# Side-chain replacements in a minibinder against a Pseudomonas lipocalin-like protein

The target was a lipocalin-like domain-containing protein from Pseudomonas.

Target sequence: MALVAVLSGIATIYATFHETNPNNPRFIGRWTTDYTYPITNGTFEFKGMTEYFRNGRYNVNGIVFVDGTVEAKPYRLEYSVNGAGSWTADSSLLSFTLADMKSIPKSYVINGTAISPSLVAKFAGPSLPNFSDGLASGASDELKILMINDNEITLEGKDPAGNAFTLQTYRQH

Starting minibinder: MSEEKLEEEIEKLMKAADEGNPGKLEELADLALKIGSDEEFVEFLRKFSSKYPENFIKFLFVLQEKLKS

A model of the two together, with the target as the first chain:
């Protein structure tokens, strides 16, 4: 669970073990992405930006969409998310942890009917509701670096079911 | 109601709904409307949504129907 696991955040324990300098400086900078993976009867999407700093910190912000069905009725949830944590990378692996996170629900549409905005707003907090089995909130994760150049990074992670998926990120100039 | 009793009640209702007692989500929605904007209620509901994700969606549906009336 790549960025969702990072955004769901019990990152503090892992962060204390990673007082390191990043050793792959090509990551430094701002990178945009738009990736999806399957969840039970639905799809998770993250669309946003990650900024990697030379000091081993990162910021991530963006929008999460969760689409699916329950008892054949469609739903769509939208969150604005902001997170921060630590990272390291060598030539083959990106490792990261999430130290802080905030999610702000923007819209819940259930069976075509929008839930009142004042009720939706009550679900803001330090985590996303977890929509995947077995995912630990705040987990550290390691992604394989399949390709990296000055403008693009292709990473491989695992979804909640353990299946590999790839994501592409593009340098924001 | 104490924080521990509220947590236990929310989990009990979520679990019972998952075990085939659909009226338990009605009870949870009634509790939510009675309690209002209680931060502890929302925190516990968010916690148990990870164990019962479909029941969270069903709960939102029930709650929205009650707010229409």
């Amino acid at each position: 669970m790549a960025l969702v696991a990072v955004l769901s955040g019990i990152a503090t324990i892992y962060a204390t073990f990673h007082e390191t300098n990043p050793n792959n400086p090509r990551f430094i900078g701002r990178w945009t992405t738009d990736y999806t993976y399957p969840i039970t009867n639905g799809t998770f999407e993250f669309k946003g930006m990650t900024e990697y700093f030379r000091n081993g910190r990162y910021n991530v912000n963006g929008i999460v969409f969760v689409d699916g069905t329950v008892e054949a009725k469609p739903y769509r949830l939208e969150y604005s998310v902001n997170g921060a944590g630590s990272w390291t990378a060598d030539s083959s692996l990106l490792s990261f942890t999430l130290a802080d996170m905030k999610s702000i629900p923007k819209s819940y549409v259930i069976n075509g009917t929008a839930i009142s905005p004042s009720l939706v707003a009550k679900f803001a907090g330090p985590s996303l509701p977890n929509f995947s089995d077995g995912l630990a909130s705040g987990a550290s994760d390691e992604l394989k670096i399949l390709m990296i150049n000055d403008n693009e990074i292709t990473l491989e992670g695992k979804d909640p079911a353990g299946n590999a998926f790839t994501l592409q990120t593009y340098r924001q100039h | 109601m104490s924080e521990e009793k509220l947590e236990e009640e929310i989990e009990k209702l979520m679990k019972a709904a998952d075990e085939g007692n659909p009226g338990k989500l009605e009870e949870l929605a009634d509790l939510a409307l009675k309690i209002g904007s209680d931060e502890e209620f929302v925190e516990f509901l968010r916690k148990f949504s990870s164990k019962y994700p479909e029941n969270f969606i069903k709960f939102l549906f029930v709650l929205q129907e009650k707010l229409k009336s």

None of these binders was made or assayed, so every structure and binding effect below is a prediction.

1. S49N reduced predicted binding relative to the starting design, the first incumbent. Ser49, in the binder's third helix, had only grazed the target's loop residue Asn130. Asparagine offered a larger polar group, but the complex could not be modelled reliably, leaving the cause unclear.

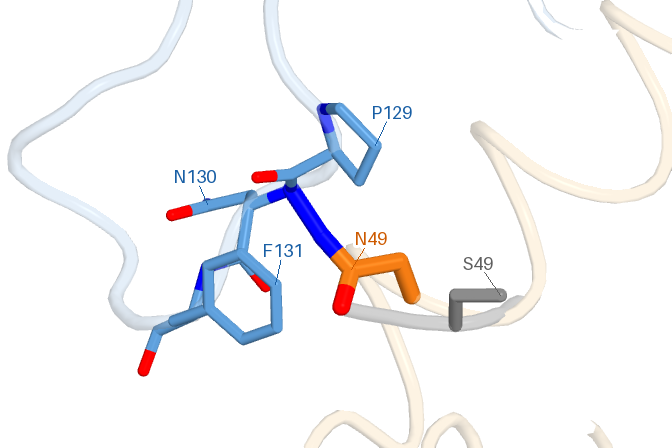
S49N near target Pro129, Asn130 and Phe131, with the old side chain gray, the new one orange and target residues blue. In every panel, a dashed line is a polar contact in that particular model; the text follows the consensus of the predictions, so the two can differ.

2. Q64N underperformed the incumbent in silico. From the binder's fourth helix, Gln64 had reached the target's loop residues Thr113 and Ile115. Asparagine, one methylene shorter, retained only Ile115. Elsewhere some contacts formed, but binder Ile57 lost target Val70 and binder Leu60 lost target Ile110. The amide's reach probably mattered.

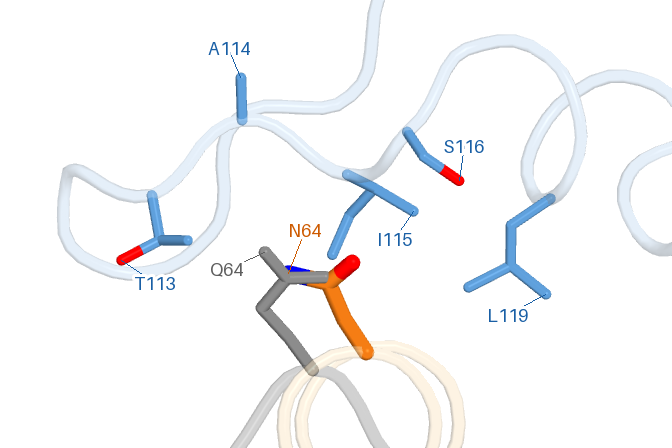
Q64N beside the target segment from Thr113 to Ser116, and Leu119.

3. I57R was predicted to diminish binding sharply. Ile57, in the binder's fourth helix, had rested against Val70 and Tyr75 on the target's strands. No dependable arrangement emerged with arginine, whose long, charged side chain was probably a poor match for this hydrophobic patch.

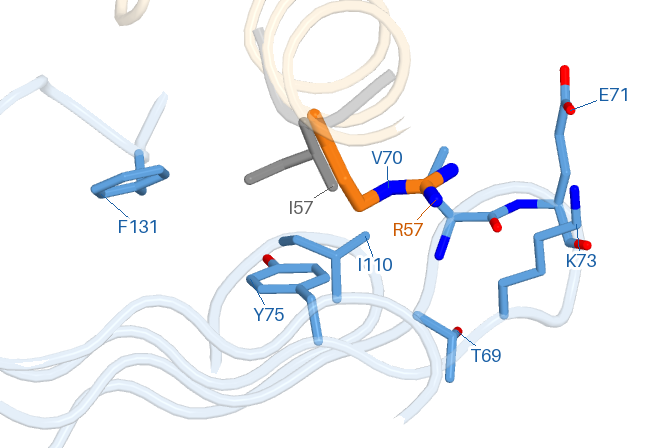
I57R laid onto the earlier design's pose, near target residues including Val70, Tyr75 and Ile110.

4. F56M was strongly disfavored by the calculation. The binder's Phe56 had touched the target's aromatic Tyr108 and Phe123, and the methionine variant could not be placed with confidence. Methionine is also hydrophobic but is flexible, which suggested that the site needed the broad, rigid face of a ring.

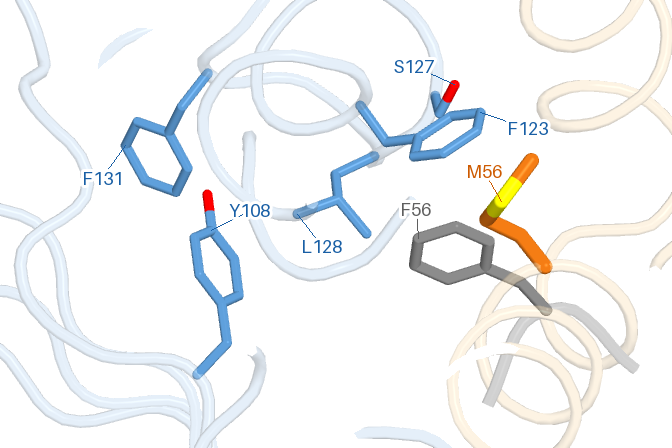
F56M among target residues including Tyr108, Phe123 and Leu128.

5. With K68F, predicted binding was reduced. Lys68, near the binder's C-terminus, had made no persistent contact with the target, and phenylalanine left the binding geometry uncertain. Exposing a hydrophobic ring may have been costly, but the contacts did not explain the result.

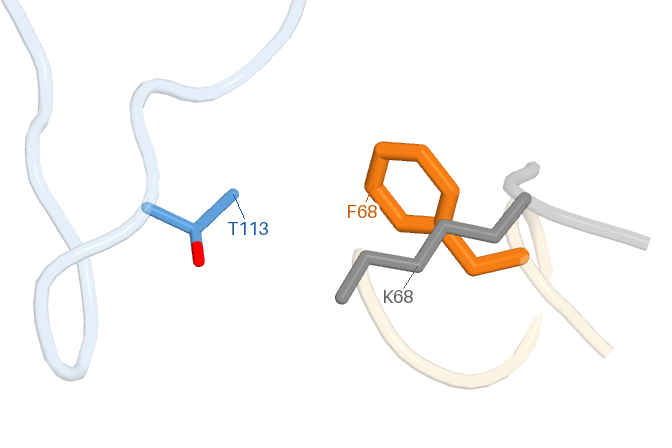
K68F near target Thr113.

6. L67N was predicted to be damaging. Leu67, late in the binder's fourth helix, had lightly brushed the target's helical Leu119, and the variant yielded no trustworthy complex. Asparagine is polar and a poor helix former, so it may have weakened both that contact and the helix.

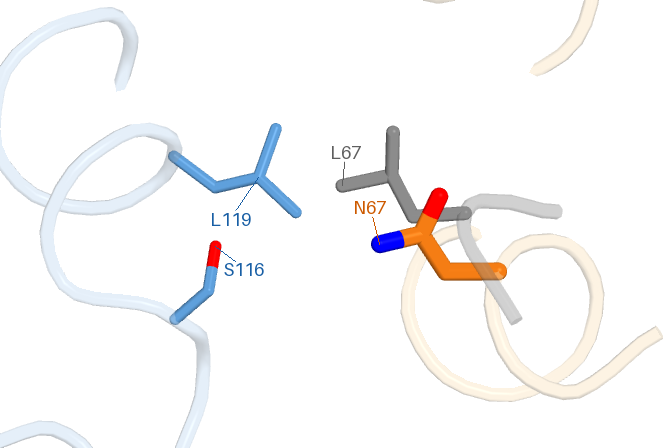
L67N beside target Ser116 and Leu119.

7. V42I underperformed in silico. Val42, in the binder's third helix, had lain against Lys122 and Phe123 of the target. Isoleucine preserved the branched, hydrophobic character, yet its placement was unresolved. There may have been little room for the extra carbon.

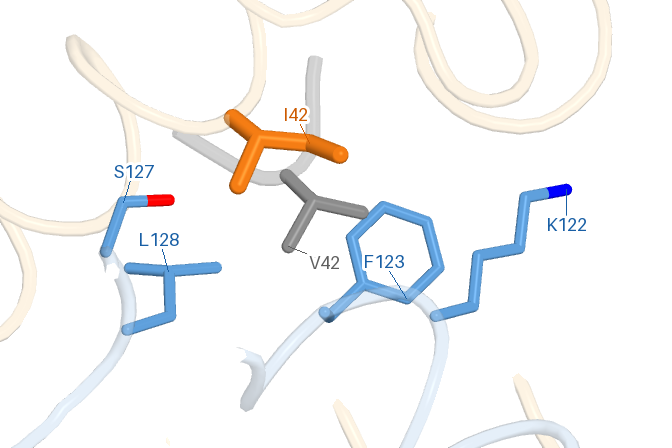
V42I with target Lys122, Phe123, Ser127 and Leu128.

8. The calculation disfavored S50L. Like its neighbor Ser49, the binder's Ser50 had only skimmed target Asn130. Leucine gave no reliable model of the complex; a bulky, nonpolar group may have suited this polar loop residue less well than a small hydroxyl.

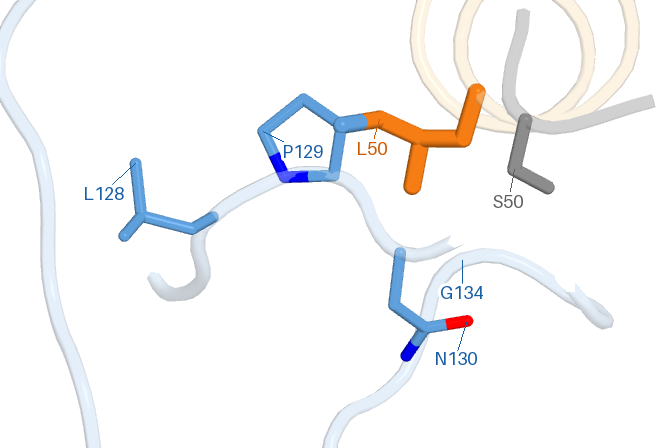
S50L near target Leu128, Pro129, Asn130 and Gly134.

9. I57F greatly reduced predicted binding. Phenylalanine kept the binder hydrophobic where Ile57 had met target Val70 and Tyr75, but no convincing bound arrangement was found. Taken with the arginine result, this suggested a limit on size or shape that hydrophobicity alone could not satisfy.

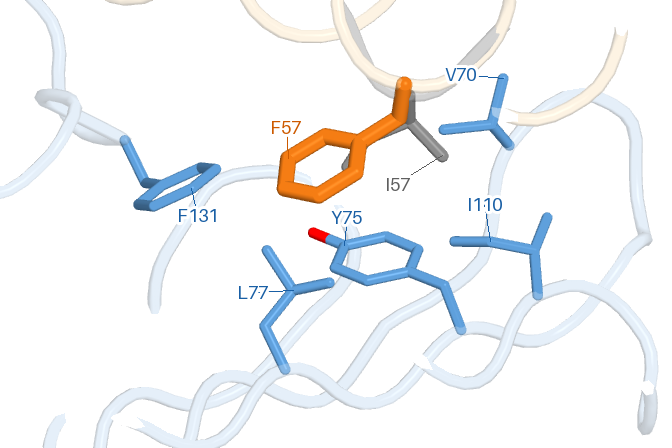
I57F superposed on the earlier design's pose, with target Val70, Tyr75, Leu77, Ile110 and Phe131.

10. K58L was predicted to boost binding substantially, and this design became the incumbent. Lys58, in the binder's fourth helix, had leaned on target Val70 and Glu71 and formed a salt bridge with the latter. Leucine gave up the bridge but stayed against both residues. Exposed salt bridges often contribute little because water competes for the charges, so nonpolar cover for Val70 may have been worth more. Elsewhere, binder Pro22 met target Glu71, binder Phe41 met target Phe123, and binder Arg46 hydrogen-bonded to the target backbone at Ala121. The binder's Ile57, Leu60 and Gln64 lost touch with target Val70, Ile110 and Thr113, respectively.

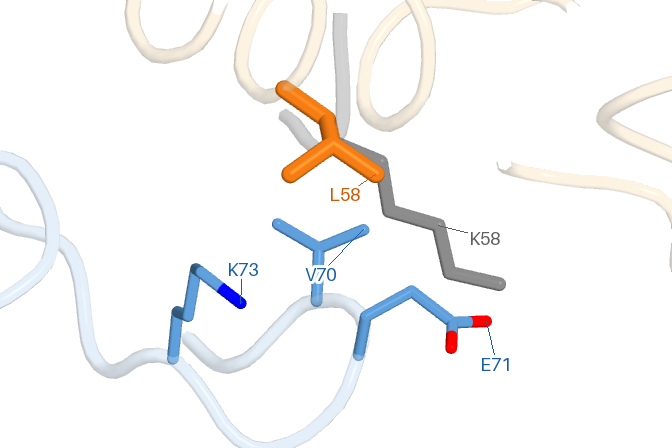
K58L against target Val70, Glu71 and Lys73.

11. L60V, made with Leu58 retained, underperformed the incumbent by a wide margin in silico. The binder's Leu60 had contacted target Tyr108 and Phe123, whereas the shorter valine touched Ile115 instead. Binder Phe56 and Phe61 picked up target Val120 and Ile115, respectively, but binder Arg46 lost its bond to the target's Ala121 backbone. Leucine's length seemed necessary to reach the aromatic pair.

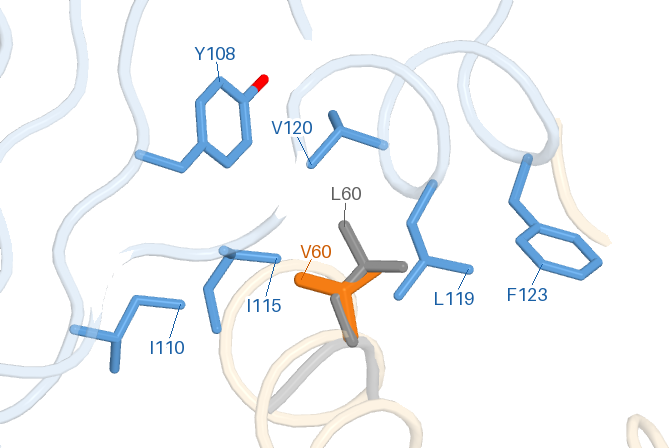
L60V among target residues including Tyr108, Ile115 and Phe123.

12. L63N was predicted to be very damaging. In the incumbent, the binder's Leu63 had sat against target Phe123; with asparagine, the model could not settle on a binding mode. As at position 67, a polar amide was probably a poor substitute for a helix-favoring leucine facing the target's nonpolar helix surface.

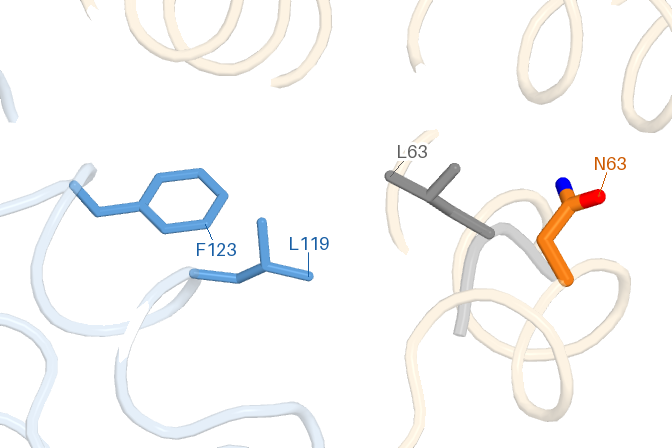
L63N next to target Leu119 and Phe123.

13. With E54G, predicted binding was greatly improved, and the design carrying K58L+E54G became the incumbent. Glu54, near the start of the binder's fourth helix, had pressed against target Val70, while glycine only grazed Val70 and Tyr75. The binder's Gly36 backbone took over from Ser37 in hydrogen bonding to target Lys122. Binder Ser49 bonded to the target's Gly125 backbone and binder Ser50 met target Ser127, although binder Phe61 lost target Lys73 and Asn111. Removing a charged side chain from beside a hydrophobic patch may have let the binder seat itself more comfortably.

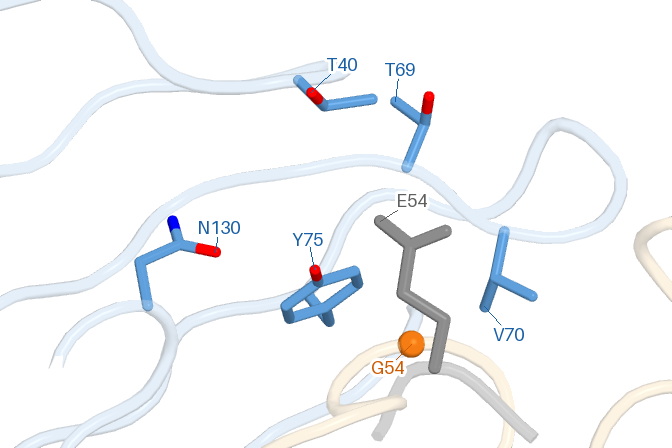
E54G near target residues including Val70, Tyr75 and Asn130.

14. I57Y was heavily disfavored by the calculation. In the incumbent, the binder's Ile57 had nestled among target Tyr75, Leu77, Tyr108, Val109, Ile110 and Ile115. Tyrosine produced no credible complex. Like arginine and phenylalanine, it was larger than isoleucine and probably did not fit.

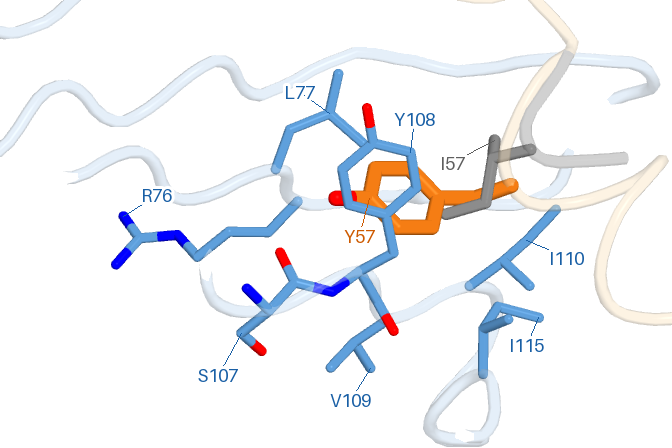
I57Y overlaid on the earlier design's pose, with target residues including Leu77, Tyr108, Ile110 and Ile115.

15. F41Y was predicted to diminish binding markedly. Phe41, in the binder's third helix, had contacted target Phe123, and tyrosine did the same, so the contacts did not account for the loss. One possibility was that the added hydroxyl sat in nonpolar surroundings without a hydrogen-bonding partner.

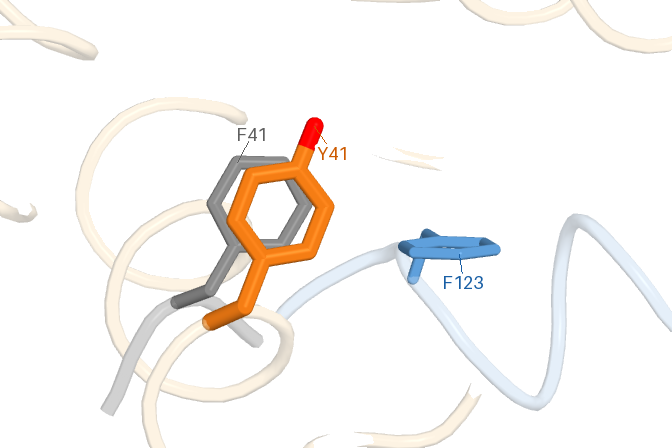
F41Y beside target Phe123.

The best design overall carried K58L+E54G. It far outperformed the starting minibinder in silico, and its interface was modelled with confidence.

Final minibinder: MSEEKLEEEIEKLMKAADEGNPGKLEELADLALKIGSDEEFVEFLRKFSSKYPGNFILFLFVLQEKLKS

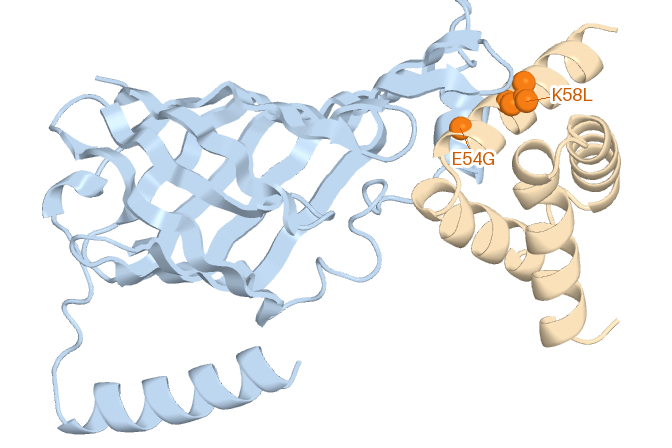
The whole final complex, with the target pale blue, the binder pale orange and the side chains that differ from the start as orange spheres.

For this target, the predictions favored a closely fitted hydrophobic face on the binder's third and fourth helices. Binder Phe41, Val42, Leu45, Phe56, Leu60 and Leu63 gathered around target Phe123, with Phe56 and Leu60 also reaching Tyr108. The preferred side chains were an unsubstituted ring at 41 and 56, valine at 42, and leucine at 60, 63 and 67, the last facing target Leu119. Position 57 favored a compact, branched aliphatic residue against the target's strands. Near target Val70, leucine at 58 and glycine at 54 were preferred to the original charged residues.

Polar contacts bordered this core, with binder Gly36 bonding to target Lys122, and binder Arg46, Ser49 and Gln64 bonding to the target's backbone. The calculations favored keeping small serines at 49 and 50 and the full length of glutamine at 64. They argued against enlarging positions 42 or 57, shortening 60, adding polarity at 41, 63 or 67, and placing an aromatic ring at 68, where lysine had no steady partner on the target.